Designing a minibinder for the Obg domain of a Wolbachia GTPase

The target is the Obg domain of the GTPase Obg from Wolbachia sp. subsp. Drosophila simulans. Its binding site consists mostly of loops, with small contributions from a helix and a strand.

Target sequence: MGFIDEVKLCLKAGDGGDGCASFRREKFVEFGGPNGGNGGKGGNIVFISDANLNTLLHFRYRRHIKADSGKNGAGRDRSGTAGKDVILKVPVGAQIIDEESEEIIVDLDKPGMEFQVAQGGKGGLGNTNFKSSTNKAPRHFTYGQPGEEKHVLLKLKVL

The binder has 64 residues and presents two helices joined by a loop.

Starting binder: LAEKVREMRSFLEQSQAALAAAIEDGLSEEAVQQFRDDVAFFRRRYAELVARKLRQEAREERRQ

Predicted complex (target, then binder):
Amino acid sequence: MGFIDEVKLCLKAGDGGDGCASFRREKFVEFGGPNGGNGGKGGNIVFISDANLNTLLHFRYRRHIKADSGKNGAGRDRSGTAGKDVILKVPVGAQIIDEESEEIIVDLDKPGMEFQVAQGGKGGLGNTNFKSSTNKAPRHFTYGQPGEEKHVLLKLKVL
Amino acid sequence: LAEKVREMRSFLEQSQAALAAAIEDGLSEEAVQQFRDDVAFFRRRYAELVARKLRQEAREERRQ
Repeated sequence: MGFIDEVKLCLKAGDGGDGCASFRREKFVEFGGPNGGNGGKGGNIVFISDANLNTLLHFRYRRHIKADSGKNGAGRDRSGTAGKDVILKVPVGAQIIDEESEEIIVDLDKPGMEFQVAQGGKGGLGNTNFKSSTNKAPRHFTYGQPGEEKHVLLKLKVL
Repeated sequence: LAEKVREMRSFLEQSQAALAAAIEDGLSEEAVQQFRDDVAFFRRRYAELVARKLRQEAREERRQ
């Protein structure tokens, strides 16, 4: 078991859930008003520096990290729940480097620094958002947006 | 990465179709703006992925 001071991670923030296009179902009414809820936001991926860590060994077997996606909206004005964020602890002094560009994204050189590395996707809008005087039964909705995907190198500074 | 580009192009096309439908159905300016924002988002993501793919292809050619 060696000391690990560099690791490559594949990080995927959660996707947003889709909006719902649905309508109230009422006896003897052909078209009820819209009742589709919004999709939930996807979870973010966030690094936090932790003064009690001095190695990246906790990533040895966890190289692919995915935050939860938001849930789709549903009828009866039910919005989808947000996806949970993923919080990743790294030692103070860890650098996060974009694997493709090799540029330093952030240097977490103080304890308790937080940096959001991947943005969760926006939830879609349900059809309740599109009701108007000229369209009282809209069928429109928006899809959830995909979350960001990042490939990073974590590197501990050594002098 | 080619798969990611194709997937994002599909999302962009879907968002463009949704915007066109919103305009044709005469939705409010505020509603249409939501669909325009979605198109803008997917256009940026698509452009970014295409640029990434082209850089990857250029790197592979240099190694040959």

All structures here are modelled, and each mutation's effect on binding is computed rather than measured. Every step mutates the running best, initially the starting binder, and is compared with it.

What happens when binder Arg45, in the second helix, is mutated to His?

Result: Predicted affinity is lower. Arginine hydrogen-bonds to the backbone of target Pro146 and rests against target Glu148, while histidine keeps no stable contact, probably for lack of reach. Binder Asp38 also loses its hydrogen bond to target Gln145.

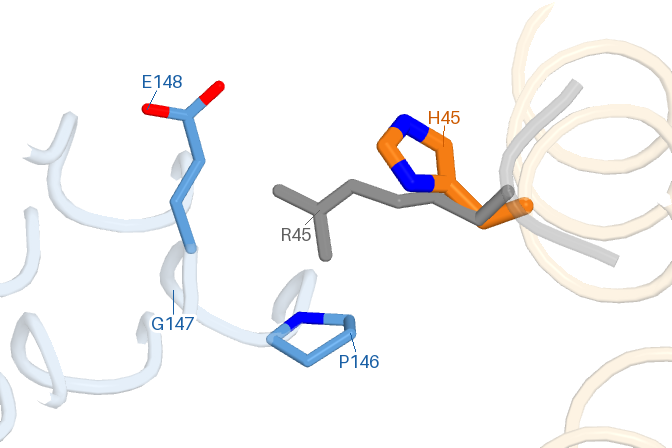
Arg45 to His, with the old side chain gray, the new one orange, and target Pro146, Gly147 and Glu148 blue. Throughout, dashed lines are the polar contacts of just the one model drawn; the discussion ignores those that don't recur across predictions.

What does Asp25 to Asn do at the end of the binder's first helix?

Result: Predicted affinity is far lower. Aspartate lies against target His140 and hydrogen-bonds to it, whereas the variant cannot be placed reliably. Asparagine is about the same size but neutral, which suggests that the negatively charged carboxylate matters.

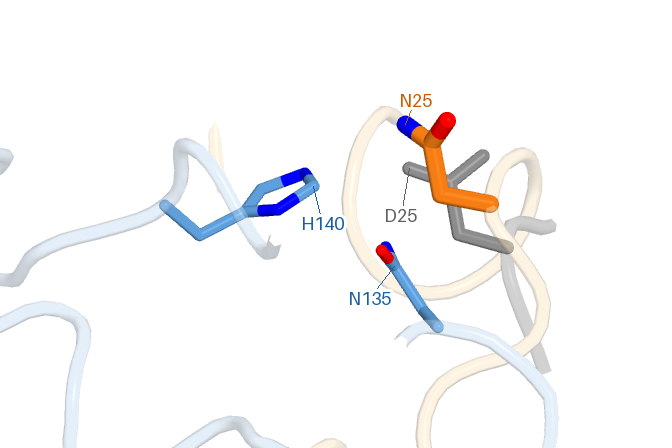
Asp25 to Asn, with target Asn135 and His140.

How does the binder fare with Phe11 to Tyr, in the first helix?

Result: Predicted affinity is about the same, so Phe11 stays. Phenylalanine has no lasting target contact, and tyrosine, with its added hydroxyl, only grazes target Pro146.

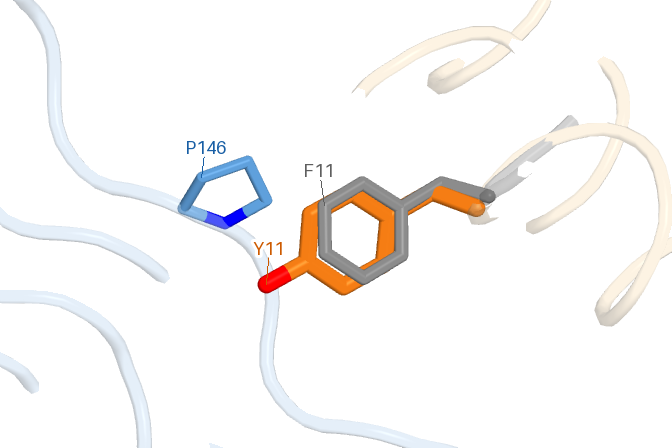
Phe11 to Tyr, with target Pro146.

What follows from Phe41 to Gln, in the binder's second helix?

Result: The variant has lower predicted affinity. The phenylalanine ring covers target Gln145 and Pro146, a surface that a flexible, polar side chain probably suits less well. The variant's placement is too uncertain to confirm this.

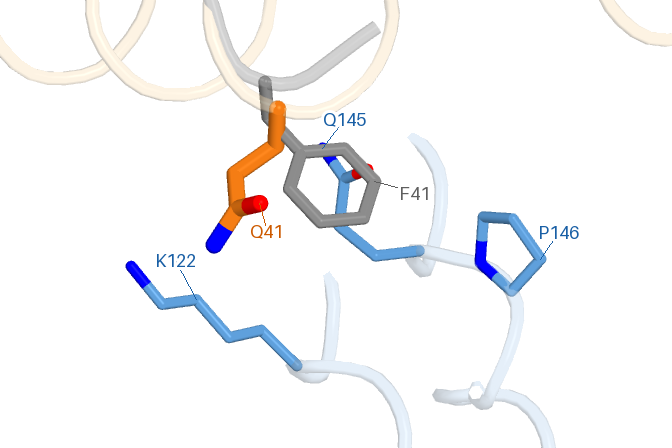
Phe41 to Gln, with target Lys122, Gln145 and Pro146.

What about Ala31 to Leu, early in the same helix?

Result: Predicted affinity is lower. Alanine's methyl group sits against target Phe130. Leucine may be too bulky for that space, though the model gives no dependable picture of its contacts.

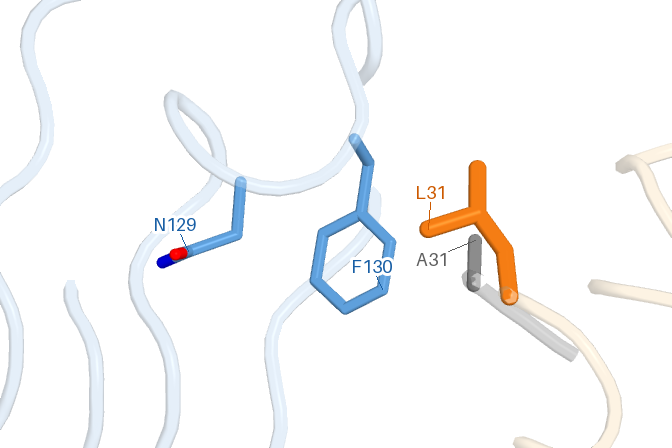
Ala31 to Leu, with target Asn129 and Phe130.

How do Asp25 to Leu and Phe41 to Leu, one in each binder helix, act together?

Result: The pair gives far lower predicted affinity, with no trustworthy bound arrangement. Leucine can supply neither aspartate's hydrogen bond to target His140 nor a flat ring over target Gln145 and Pro146. Either loss could contribute.

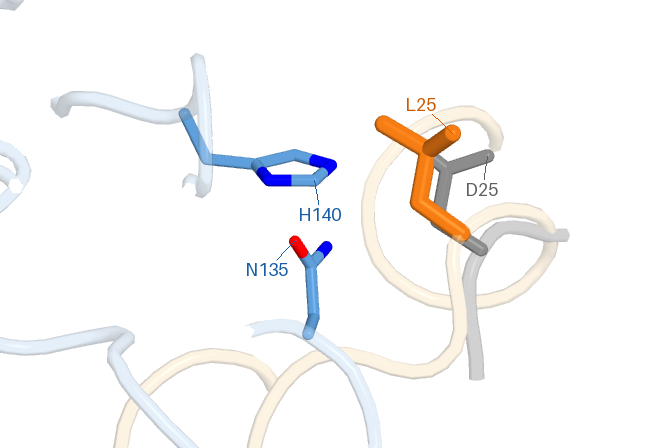
Asp25 to Leu, with the variant laid onto the earlier design's pose beside target Asn135 and His140.

What if the binder's second helix takes both Phe41 to Tyr and Arg45 to Gln?

Result: Predicted affinity is lower. Both original residues engage target Pro146, and the new contacts are uncertain. Tyrosine adds a polar hydroxyl and glutamine shortens the reach toward the target backbone, but their effects cannot be separated.

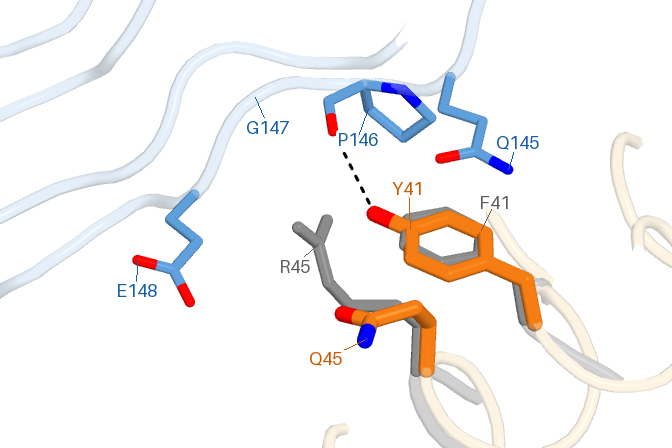
Phe41 to Tyr and Arg45 to Gln, with target Gln145, Pro146, Gly147 and Glu148.

What comes of Ala21 to Gln, in the binder's first helix?

Result: Predicted affinity is essentially unchanged. Either side chain merely brushes target His140, although binder Leu27 loses its contact with target Phe130 in the variant. The starting binder remains the running best.

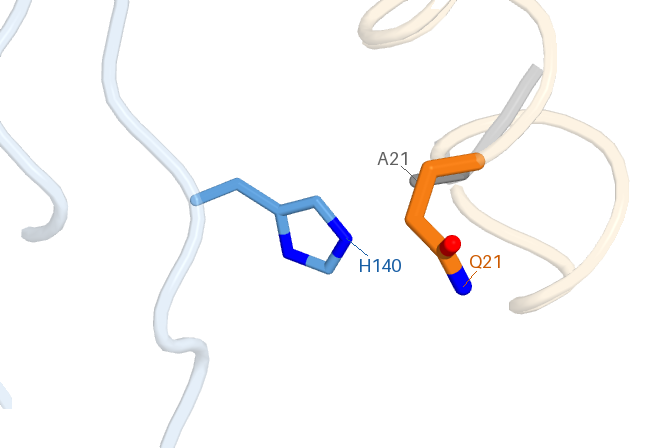
Ala21 to Gln, with target His140.

How does the binder respond to Gln14 to Ile in the first helix, with Phe35 to Ser in the second?

Result: Predicted affinity is far lower. Gln14 only skims target Tyr143, but Phe35 nestles among target Phe130, His140, Phe141 and Thr142. Small, polar serine is unlikely to fill that space, although the mutations are not tested separately and the variant's position is unresolved.

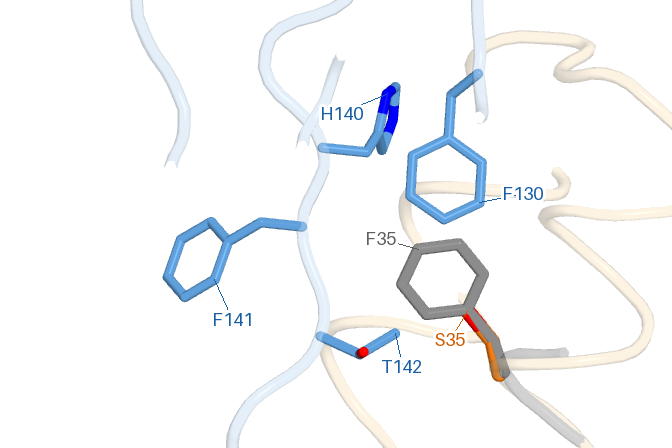
Phe35 to Ser, with the variant laid onto the earlier design's pose beside target Phe130, His140, Phe141 and Thr142.

What does Phe11 to Met do in the binder's first helix?

Result: Predicted affinity is higher, and this variant becomes the running best. Methionine settles against target Pro146, perhaps because its flexible chain fits where the rigid rings of phenylalanine and tyrosine do not. The gain comes even though binder Asp38 loses its hydrogen bond to target Gln145 and binder Arg52 parts from target Glu100.

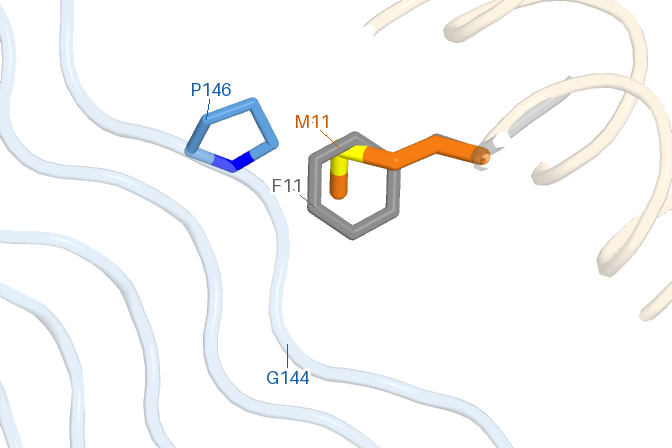
Phe11 to Met, with target Gly144 and Pro146.

What happens with Ala18 to Gln in the binder's first helix and Ala31 to Gly in its second?

Result: Together they give higher predicted affinity, and both are carried forward. Where alanine has no stable contact, Gln18 hydrogen-bonds to the backbone of target Phe141 and lies against target Tyr143. Gly31 retains only a faint contact with target Phe130, and binder Arg52 regains its salt bridge to target Glu100. The glutamine contacts offer a plausible explanation, but neither mutation is isolated.

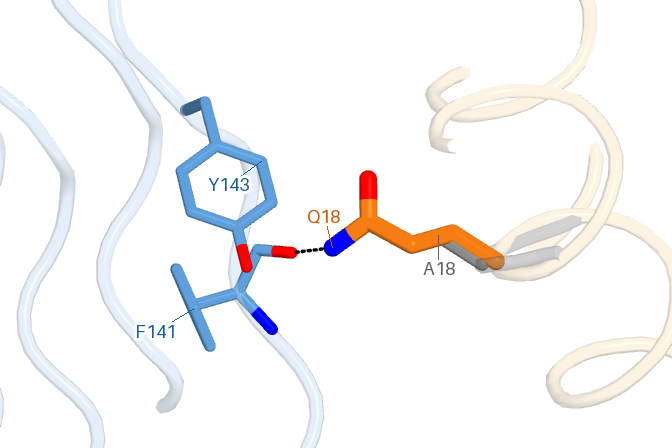
Ala18 to Gln, with target Phe141 and Tyr143.

What about Gln14 to Met with Phe35 to Val, again one in each binder helix?

Result: Predicted affinity is lower. Gln14 by now rests on target Tyr143, which methionine hardly reaches. Valine keeps target Phe130 but loses His140, Phe141 and Thr142. Binder Gln18, Gln34 and Arg45 also lose contacts, and new backbone hydrogen bonds from binder Asp25 and Gly26 apparently fail to compensate.

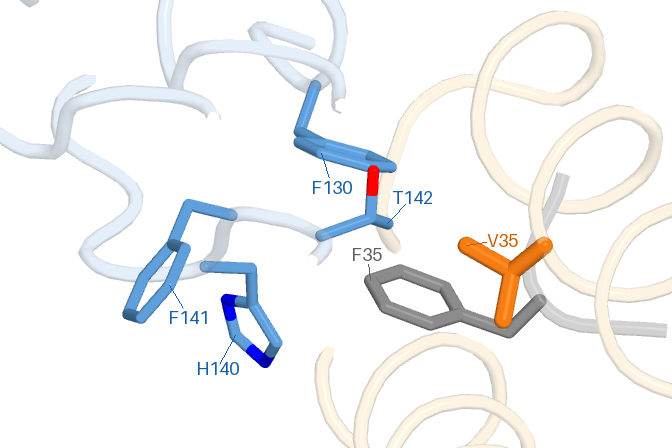
Phe35 to Val, with target Phe130, His140, Phe141 and Thr142.

How does Gln34 to Ser, in the binder's second helix, compare?

Result: Predicted affinity holds about level. Glutamine touches target Leu125 and Phe130, while the shorter serine keeps only Phe130. Binder Lys4 gains packing against target Glu149, and binder Arg52 trades its salt bridge with target Glu100 for a hydrogen bond to target His151.

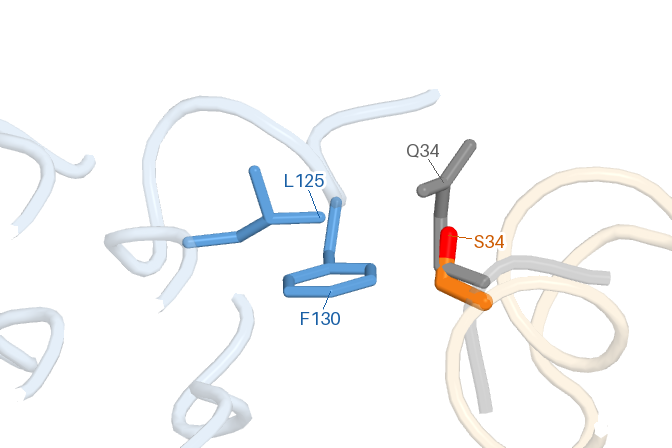
Gln34 to Ser, with target Leu125 and Phe130.

And Gln34 to Glu, at the same position?

Result: There is little change in predicted affinity, so Gln34 stays. Glutamate keeps glutamine's contacts and adds a salt bridge to target Lys122. The cost of drawing charged groups out of water may offset their attraction.

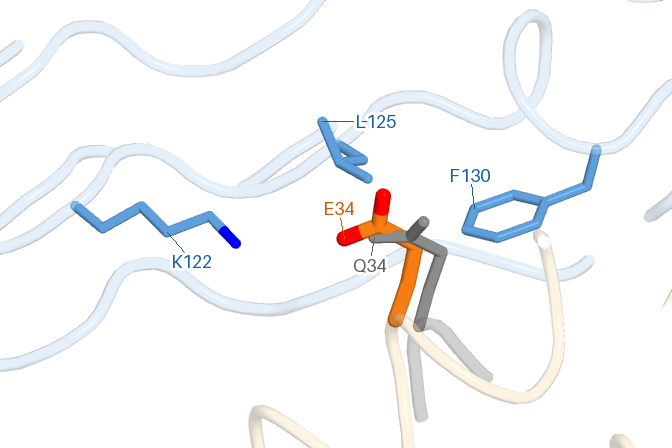
Gln34 to Glu, with target Lys122, Leu125 and Phe130.

What is the effect of Gly31 to Phe, in the binder's second helix?

Result: Predicted affinity is far lower. The ring presses against target Phe130, which glycine scarcely meets, and binder Phe42 gains contact with target Gln145. These contacts do not explain the loss, but the earlier leucine result also suggests that bulk here hinders the helix's approach.

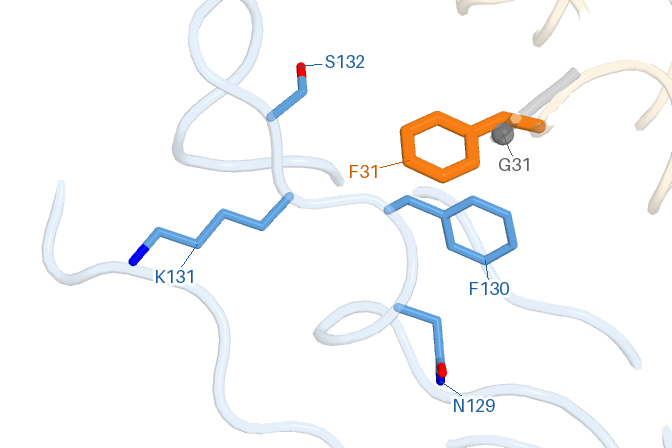
Gly31 to Phe, with target Asn129, Phe130, Lys131 and Ser132.

What does Asp38 to Gln do, farther along that helix?

Result: Predicted affinity is higher, making this the running best. Both residues lean on target Thr142, but glutamine also hydrogen-bonds to the backbone of target Tyr143, probably helped by its extra length and its amide. Binder Gln14 gains a hydrogen bond to that tyrosine, and binder Met11 shifts onto it from target Pro146.

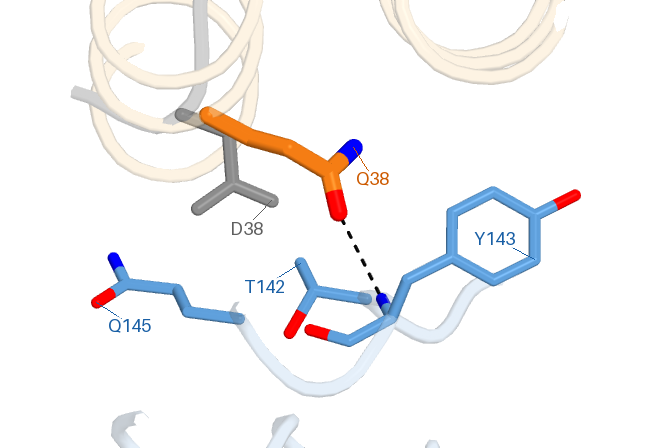
Asp38 to Gln, with target Thr142, Tyr143 and Gln145.

What if Leu27 to Tyr, in the binder's loop, accompanies Gln38 to Val in its second helix?

Result: The combination has far lower predicted affinity. Tyrosine keeps leucine's contacts with target Phe130 and His140, adds target Asn135 and Pro138, and hydrogen-bonds to the target backbone at Arg139 and His140. Valine still touches target Thr142, but its side chain cannot hydrogen-bond to target Tyr143, and binder Asp25 loses its packing against target His140. These losses may outweigh the additions, though neither mutation can be blamed alone.

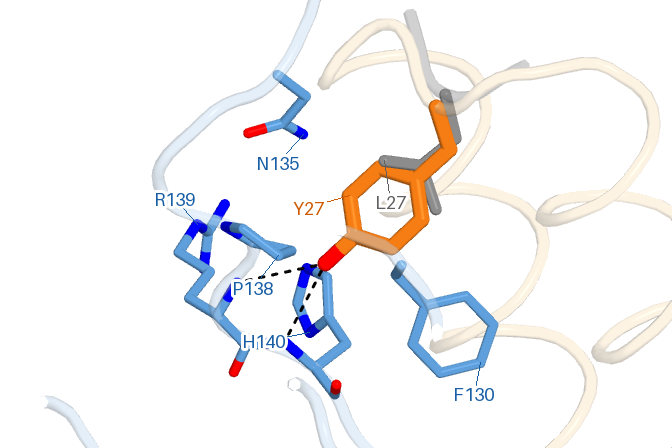
Leu27 to Tyr, with target Phe130, Asn135, Pro138, Arg139 and His140.

How does Glu24 to Ala, in the binder's first helix, turn out?

Result: Predicted affinity is much the same, and Glu24 stays. Neither side chain has a persistent target contact, which probably explains the tolerance.

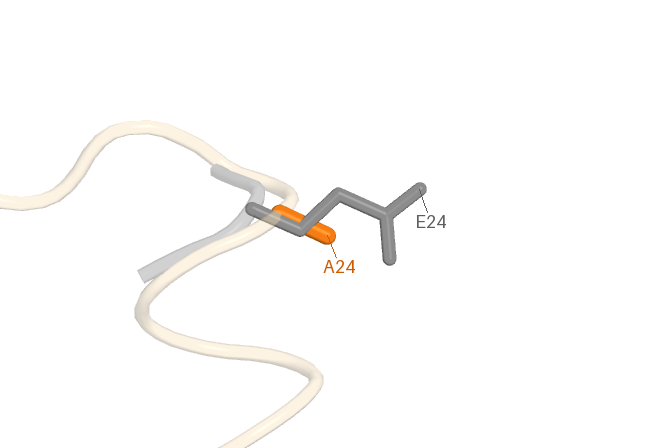
Glu24 to Ala, with no target residue close enough to be drawn.

What happens with Arg45 to Tyr, in the binder's second helix?

Result: Predicted affinity is about equal, so Arg45 is retained. Arginine now hydrogen-bonds to the target backbone at Pro146 and Gly147. Tyrosine keeps the bond to Gly147 and lays its ring against Pro146, so it seems to span a gap that histidine does not.

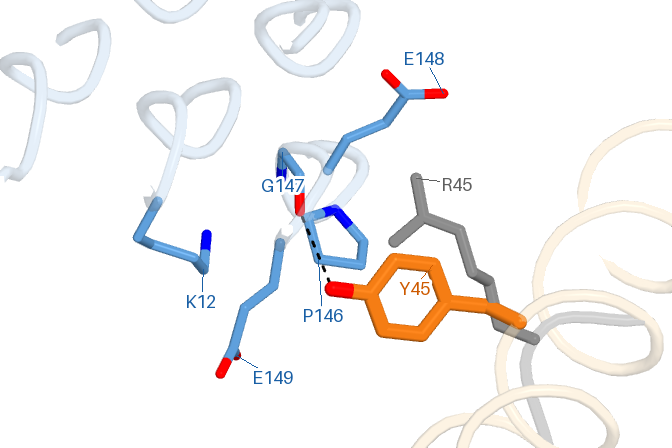
Arg45 to Tyr, with target Pro146, Gly147, Glu148 and Glu149.

The best design overall carries Phe11 to Met, Ala18 to Gln, Ala31 to Gly and Asp38 to Gln. Its predicted affinity is far higher than the starting binder's, and its interface is modelled with confidence.

Final binder: LAEKVREMRSMLEQSQAQLAAAIEDGLSEEGVQQFRDQVAFFRRRYAELVARKLRQEAREERRQ

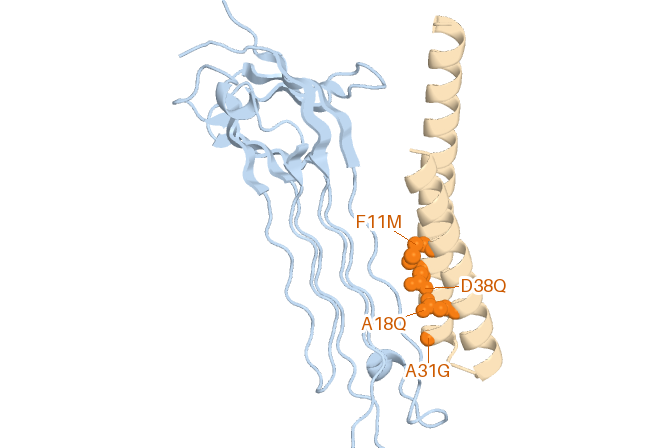
The final complex, with the target pale blue, the binder pale orange and the side chains that differ from the start as orange spheres.

The predictions favor a binder that covers target Phe130 and follows the target loop from His140 to Gly147. Binder Phe35 and Phe41 supply aromatic packing, supported by Leu27 and Phe42, while Asp25 offers a carboxylate to target His140. Flexible, nonpolar methionine is preferred to the rings tried at binder position 11. Side chains that hydrogen-bond to the target backbone also feature: glutamine at binder position 38, arginine or tyrosine at 45, and glutamine at 18, tested only alongside glycine at 31.

The predictions also favor keeping binder position 31 small, and they tolerate the changes tried at 21, 24 and 34. They argue against removing the charge at 25, replacing the rings at 35 or 41 with smaller or polar side chains, and giving up the hydrogen bonds to the target backbone from 38 or 45, even when a variant gains contacts elsewhere.